How does a binder grip a surface that mixes exposed hydrocarbon, opposite charges and loops of polar backbone? That is the problem posed by this site on TusB, a sulfurtransferase complex subunit from Marinagarivorans algicola. The binder is a nanobody of 120 residues. All structures and binding outcomes here come from computer prediction, and none has been measured experimentally.

Target sequence: MTLHIVSQNNPFVLKNCLAVAGPNDALVFINDGVYALATHAALVKRPLTYALAHDITTRGLTLNHLIEPLSYSQFVALSCQYNPVQSWY

Starting nanobody: QVQLQESGGGLVQPGGSLRLSCTASESISSMLSMGWYRQISGKERELVARITSRSREADYSDSVKGRFTITRDNTKNTVYLQMNSLKRGDTAVYYCNAALFRSDRFRNIWGQGTQVTVSS

In silico complex, binder last:
């Protein structure tokens, strides 16, 4: 089961990530990747979808209630639970 | 280990109703989210309805909005899916899902699924 880390707001990168992500894989949006959550409604409905709370707050975004916000320590815990970890930048 | 037990599936005619139940082996009030997903034969599993600890509102897929209602009973550790005005396209295996964070670990739990068949 793979953790996919999406760190940029690029629709082609996101499309490729979603094409390979399995139903039991997790997605976490960090850095500028958090902007994708505001513009892609389908991400909100996917299970195991997370965002780093710090990156949401510092960008003045409102987190959709269906996306689980993570503290930094929770992000570390999540990344330790998955193998492999795939970065999408 | 958290376990989820679904019940309430079955055969029903178009326009009929069913109520699915999902009982958790632990308190559902501590879960990040609970919901229902379905897998229509030959398709990927899709969201049907979900509730979270952060929201007073449930989220529904567009295909079931207005027909299905998710509710929870914390005293019975049970989440319900009331399905009204069923259509042949609602035929699927329905899975209960729960997400939680406990002891510094994320857990994502699926039930074994319950078959709903809509046919005349």
């Amino acid at each position: 089961m793979t953790l996919h880390i999406v760190s940029q707001n690029n629709p082609f990168v996101l499309k490729n990530c979603l094409a390979v992500a399995g139903p039991n894989d997790a997605l976490v949006f960090i850095n500028d990747g958090v902007y994708a959550l505001a513009t892609h409604a389908a991400l909100v409905k996917r299970p195991l979808t997370y965002a780093l709370a710090h990156d949401i707050t510092t960008r003045g975004l409102t987190l959709n209630h269906l996306i689980e916000p993570l503290s930094y320590s929770q992000f570390v815990a999540l990344s330790c639970q998955y193998n492999p970890v795939q970065s999408w930048y | 280990q958290v376990q989820l037990q679904e019940s309430g599936g079955g055969l029903v005619q178009p326009g009929g109703s069913l109520r699915l139940s999902c009982t958790a082996s632990e308190s559902i009030s501590s879960m990040l989210s609970m919901g229902w997903y379905r897998q229509i034969s030959g398709k990927e599993r899709e969201l049907v309805a979900r509730i979270t600890s952060r929201s007073r509102e449930a989220d529904y897929s567009d295909s079931v909005k207005g027909r299905f209602t998710i509710t929870r009973d914390n005293t019975k550790n049970t989440v319900y899916l009331q399905m009204n005005s069923l259509k042949r396209g609602d035929t699927a295996v329905y899975y209960c899902n729960a997400a939680l964070f406990r002891s510094d670990r994320f857990r994502n739990i699926w039930g074994q699924g319950t078959q709903v068949t809509v046919s005349s």

Residues are numbered sequentially along each chain, not by an antibody scheme. The site joins two target stretches, Val44 to Tyr50 and His65 to Leu70, with a helix carrying Gln74, Ala77, Leu78 and Gln81. Every swap is in the nanobody, and each mutant is compared with the parent, the best design so far.

## Mutant 1: R54T and D104Y

In CDR2, Arg54 hydrogen-bonds to the backbone of target Asn64, His65 and Ile67 and lies against His65 and Pro69. In CDR3, Asp104 grazes target Ala77 and Gln81. What do threonine and tyrosine do in their places?

The mutant scores below the parent, with no reliable binding geometry. Threonine probably cannot match arginine's reach, though the tyrosine may share the blame.

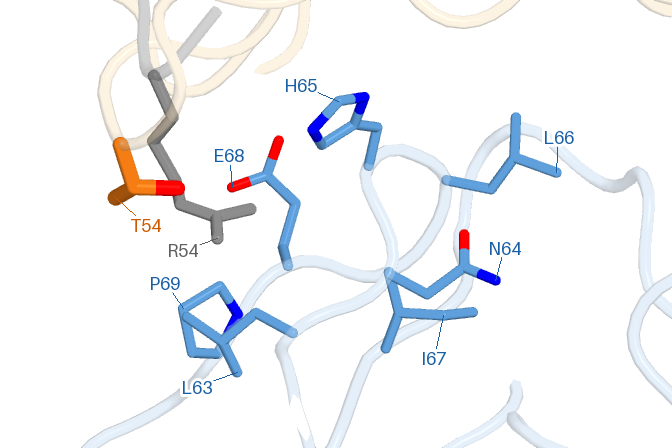
R54T beside target Leu63 to Pro69, with the old side chain gray, the new one orange and target residues blue. Only one of the repeated predictions is pictured each time, with dashes for its possible hydrogen bonds; only those that persist from model to model count as bonds in the text.

## Mutant 2: S103G and N108E

Both sites are in CDR3, where Ser103 has no lasting contact and Asn108 rests on target Leu48. How do glycine and glutamate fare?

The pair is computed to be unfavorable, and its placement is uncertain. A charge beside leucine could be costly, as could a more flexible loop.

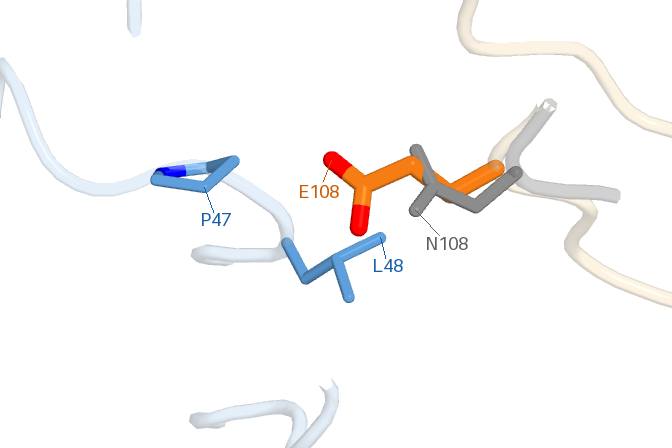
N108E, overlaid on the parent's pose, near target Pro47 and Leu48.

## Mutant 3: S55D

Ser55 of CDR2 sits against target His65. What happens when it becomes aspartate?

This swap scores below the parent and yields no dependable pose. A carboxylate may be harder to strip of water than a hydroxyl, but there are no contacts to confirm this.

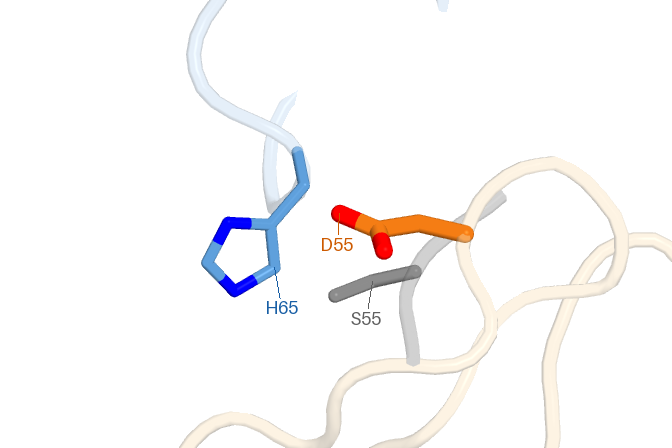
S55D beside target His65.

## Mutant 4: L32H and R105E

Leu32 of CDR1 leans on target Glu68, and Arg105 of CDR3 on target Gln81. What follows from a polar ring at the first and a reversed charge at the second?

Together they are computed to be unfavorable, leaving the docking unresolved. Either could disturb its contact, and their effects cannot be separated.

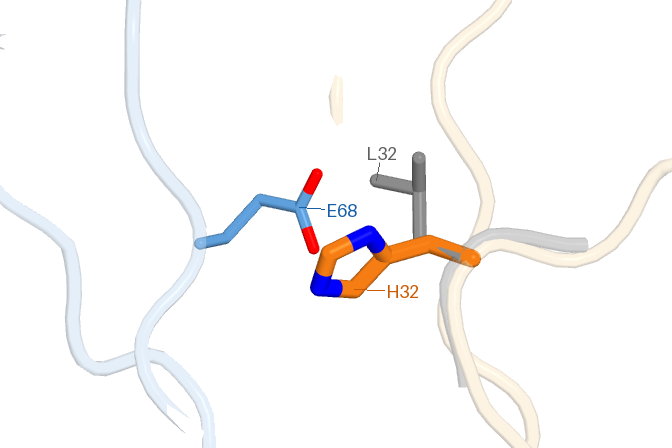
L32H, overlaid on the parent's pose, near target Glu68.

## Mutant 5: N108Q

Glutamine keeps the amide of Asn108, which touches target Leu48, and adds one methylene. Does that matter?

It does: the mutant scores below the parent and has no trustworthy pose. Since the chemistry hardly changes, the position seems sensitive to length or shape.

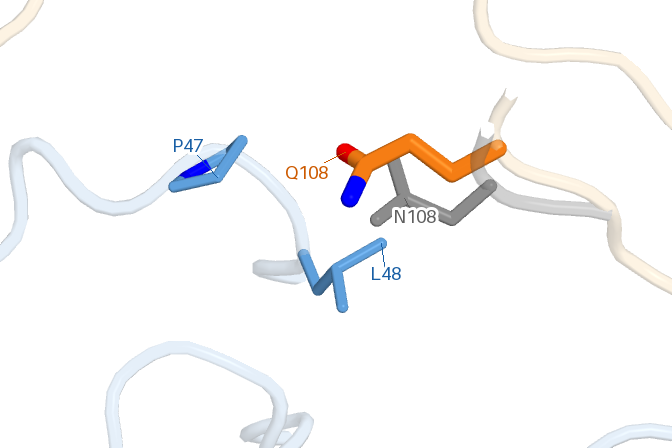
N108Q near target Pro47 and Leu48.

## Mutant 6: L32F, F106Q and N108I

Phe106 of CDR3 nestles against target Tyr50, Leu70, Gln74 and Leu78, while its backbone hydrogen-bonds to Gln81. Leu32 meets target Glu68, and Asn108 meets target Leu48. What comes of changing all three?

The combination is computed to be unfavorable, with no settled pose. Trading a ring for an amide on a largely hydrophobic patch is a likely cause, although no mutant tests it alone.

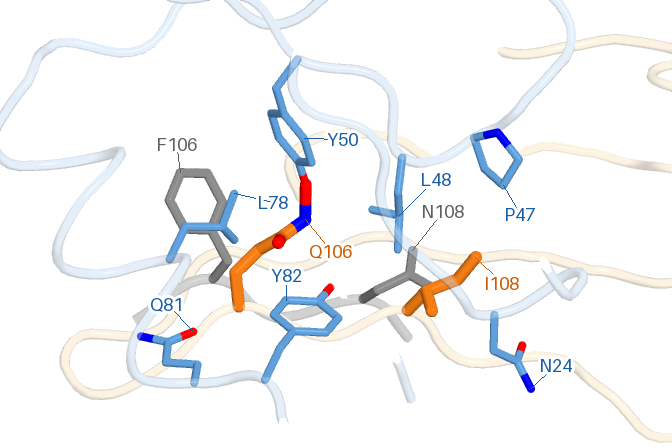
F106Q and N108I among target residues including Leu48, Tyr50, Leu78 and Gln81.

## Mutant 7: R50K and S55T

Arg50 of CDR2 hydrogen-bonds to the backbone of target Val44 and rests on Leu66, while Ser55 touches target His65. How do two conservative swaps compare?

The mutant scores about level with the parent, which is kept. Lys50 bonds to the backbone of target Leu66 instead, Thr55 makes no lasting contact, and framework Trp110 meets target Pro47. A long, positive hydrogen-bond donor apparently suffices at position 50 in this parent.

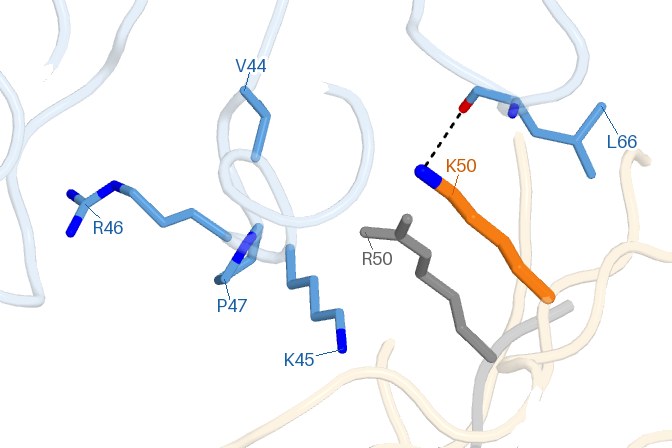
R50K near target Val44 to Pro47 and Leu66.

## Mutant 8: A99L

Ala99 of CDR3 has no regular contact with the target. What does a larger hydrocarbon side chain do here?

The mutant scores far above the parent and replaces it. Leu99 reaches target Glu68, which now forms salt bridges with the binder's Arg50 and Arg54, and framework Leu47 meets target Leu66. Arg50 gives up its bond to target Val44, and Arg54 its bond to Asn64 and its packing on His65. Leucine probably fills a gap and resettles the neighboring side chains.

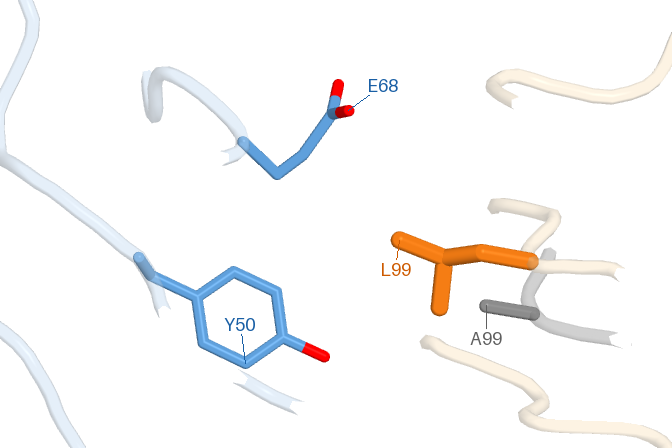
A99L near target Tyr50 and Glu68.

## Mutant 9: L32H and N108K

Leu32 still lies on target Glu68, and Asn108 on target Leu48. How do histidine and lysine fare in the new parent?

They are computed to be strongly unfavorable, and no reliable pose emerges. Lysine's length would fit the sensitivity seen with N108Q, but histidine may also contribute.

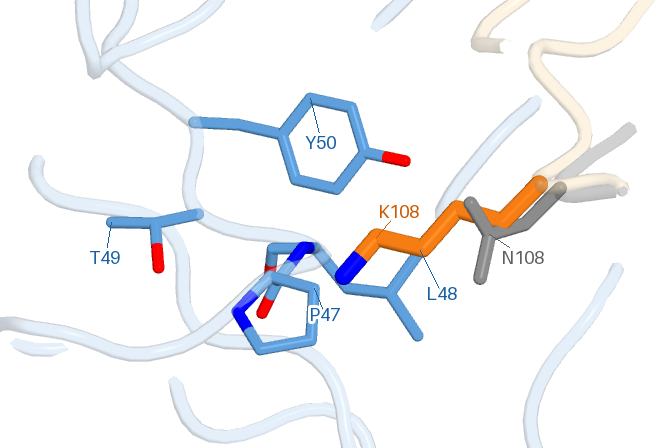
N108K, overlaid on the parent's pose, near target Pro47 to Tyr50.

## Mutant 10: F101Y and D104N

In CDR3, Phe101 rests on target Gln74 and Ala77, and Asp104 just brushes Ala77. What is the effect of adding a hydroxyl and removing a charge?

The pair is computed to be favorable, and both swaps are carried forward. Tyr101 keeps only the Gln74 contact, Asn104 skims Ala77 and Gln81, and Arg50 gains a bond to the backbone of target His65. Tyrosine may suit this partly polar helix face, though neither swap is isolated here.

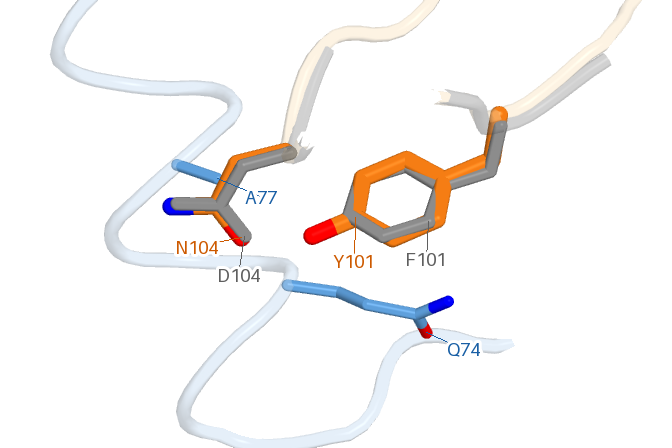
F101Y and D104N near target Gln74 and Ala77.

## Mutant 11: L100W and S103R

Neither Leu100 nor Ser103 of CDR3 touches the target consistently. Do larger residues make a difference?

This mutant scores above the parent and takes its place. Neither new side chain makes a steady contact. Arg54 now lies against target Glu68, while Leu47 leaves target Leu66 and Arg50 loses its bond to target His65. These contacts do not explain the gain, which might come from the shape of the loop.

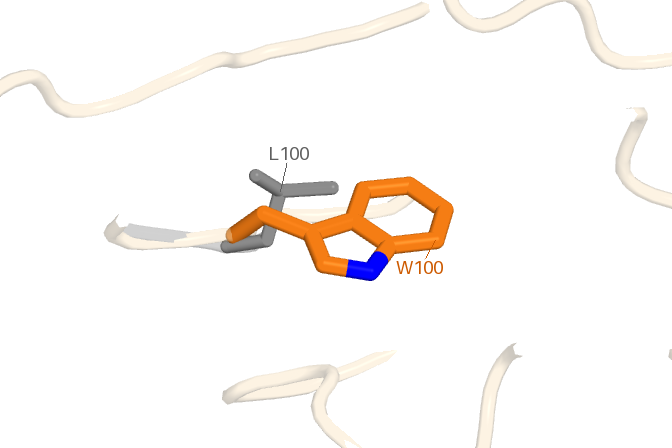
L100W, with no target residue close enough to be drawn.

## Mutant 12: R50W, R105L and N108T

In this parent, Arg50 rests on target Leu66, Arg105 on Gln81 and Asn108 on Leu48. What happens when all three become less polar?

The mutant scores far below the parent. Trp50 covers target Pro47 and Leu66 and Leu105 retains Gln81, but Thr108 hardly reaches Leu48. Arg54 and Ser55 lose packing contacts, and the binder's Lys65 comes close to the like-charged target Lys45. Losing the positive donor at position 50 is one plausible cause among several.

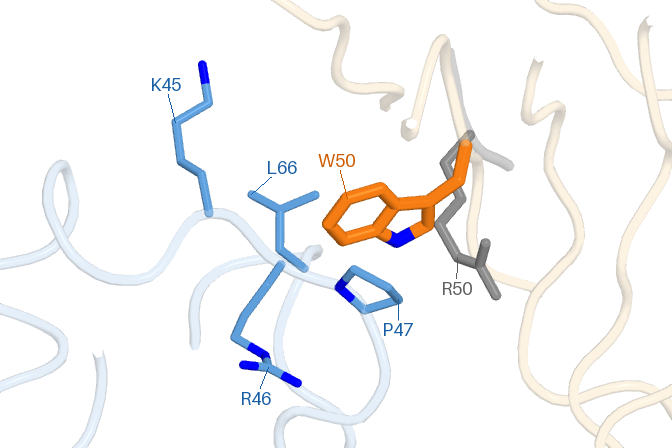
R50W near target Lys45, Arg46, Pro47 and Leu66.

## Mutant 13: T52I, A58D and R107E

Thr52 of CDR2 touches target His65, whereas Ala58 of CDR2 and Arg107 of CDR3 have no regular partner. How do an isoleucine and two acids change things?

The trio is computed to be favorable and becomes the parent. Ile52 spans target His65 and Ile67, Asp58 grazes His65, and Glu107 has no steady contact. Ser33 meets target Ile67, and Arg50 leaves Leu66 and bonds to the backbone of target Val44 and Lys45. Arg54 and Ser55 lose contacts with His65. Better hydrophobic packing may help, but the credit belongs to the group.

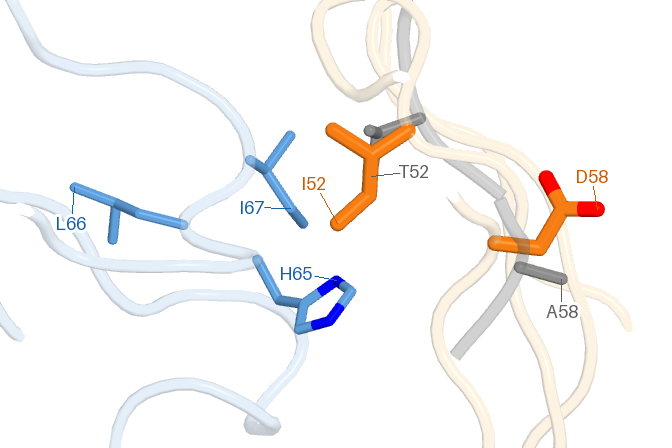
T52I and A58D near target His65, Leu66 and Ile67.

## Mutant 14: R50Y

Arg50 now hydrogen-bonds to the backbone of target Val44, Lys45, Arg46 and His65, and lies against Lys45 and Ile67. What does tyrosine do there?

The swap is computed to be strongly unfavorable. Tyr50 touches only target Leu66, Ser33 and Ile52 lose target Ile67, and Leu47 loses target Lys45. A stiff ring with one hydroxyl probably cannot replace a flexible, positive side chain that ties two stretches of backbone together.

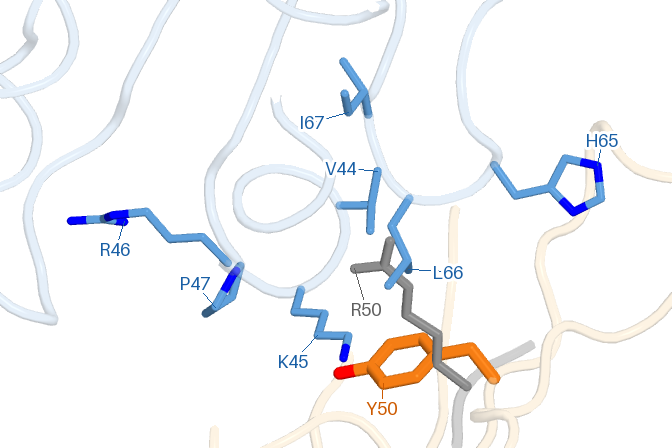
R50Y between target Val44 to Pro47 and His65 to Ile67.

## Mutant 15: L32M and R54E

Leu32 contacts target Glu68, and Arg54 rests on target Pro69. How do methionine and glutamate compare?

The mutant scores below the parent. Met32 keeps its contact, but Glu54 brings a negative charge close to target Glu68. Ser33 loses target Ile67, and Arg50 loses its bonds to target Lys45 and Arg46. Repulsion is the likeliest explanation, though methionine is not tested separately.

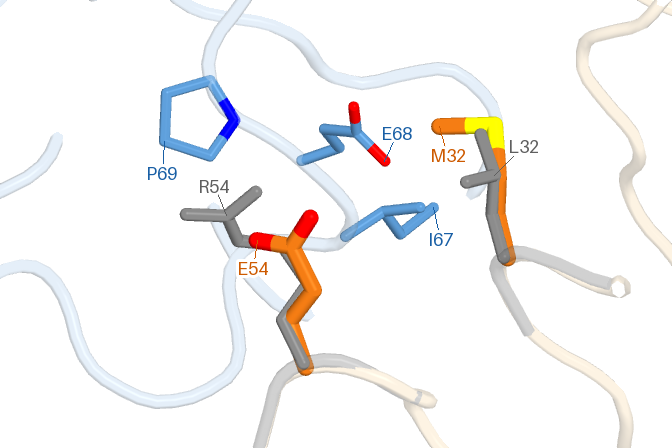
R54E and L32M near target Ile67, Glu68 and Pro69.

## Mutant 16: R50L and R105Y

Arg50 holds its network of bonds to the target backbone, and Arg105 lies on target Gln81. What results from leucine and tyrosine?

The score falls far below the parent's, and the pose is uncertain. Leucine's side chain donates no hydrogen bonds, so the loss agrees with R50Y, although Tyr105 may add to it.

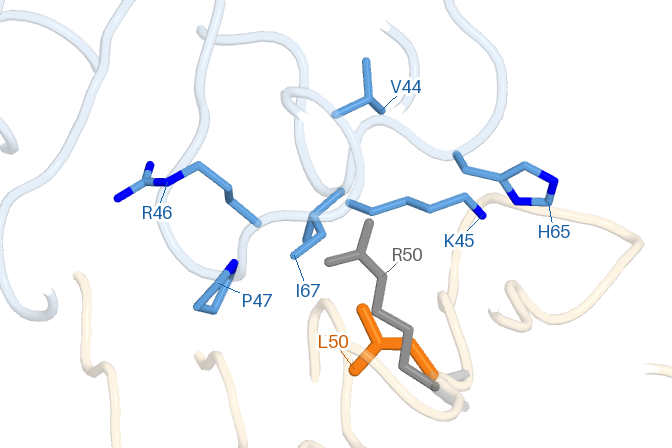
R50L, overlaid on the parent's pose, near target Val44 to Pro47, His65 and Ile67.

## Mutant 17: N104D

Asn104 lightly brushes target Ser73 and Ala77. What does restoring aspartate do?

The swap is computed to be roughly neutral, so the parent stays. Asp104 grazes Ala77, and Arg54 gains a bond to the backbone of target Leu63. Charge seems to matter little here, which hints that F101Y supplied the gain in mutant 10, albeit in a different parent.

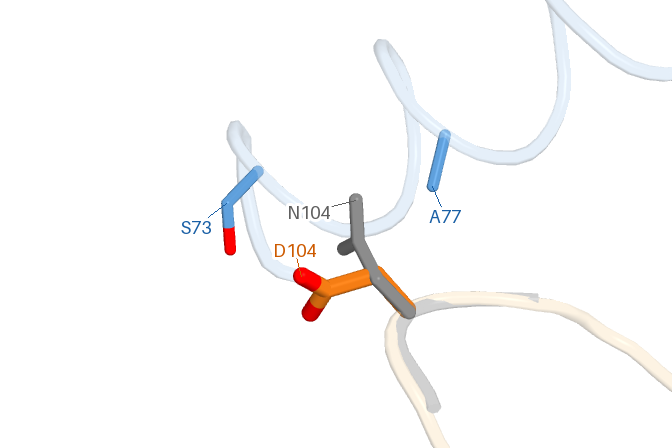
N104D near target Ser73 and Ala77.

## What the target wants

The best design is mutant 13, which carries T52I, A58D, A99L, L100W, F101Y, S103R, D104N and R107E. It scores far above the starting nanobody, and its interface is predicted with confidence.

Final nanobody: QVQLQESGGGLVQPGGSLRLSCTASESISSMLSMGWYRQISGKERELVARIISRSREDDYSDSVKGRFTITRDNTKNTVYLQMNSLKRGDTAVYYCNALWYRRNRFENIWGQGTQVTVSS

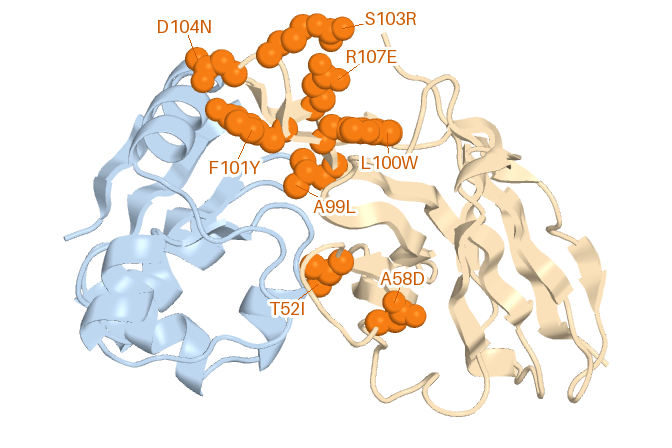
The final complex, with the target pale blue, the binder pale orange and side chains that differ from the start as orange spheres.

The predictions favor a long, positive donor at binder position 50, facing the backbone of target Val44 to Arg46 and His65. Arginine serves, and lysine is tolerated in an early parent. Beside it they favor hydrophobic Ile52 against target His65 and Ile67, and Arg54 near target Glu68 and Pro69. Leucine at position 99 gives the clearest single gain, although it is not among the final model's steady contacts.

Along the target helix, the favored designs keep aromatic Phe106 on the Tyr50, Leu70 and Leu78 patch, Tyr101 on Gln74 and Arg105 on Gln81. Compact Asn108 stays on target Leu48, and Leu32 on target Glu68. Asp59 forms a salt bridge with target Lys45, and framework Tyr37 and Trp110 cover target Pro47, though no swap tests these three.

The predictions argue against rings or plain hydrocarbon at position 50, acids at 54 or 55, and a longer side chain at 108. Position 104 accepts either asparagine or aspartate.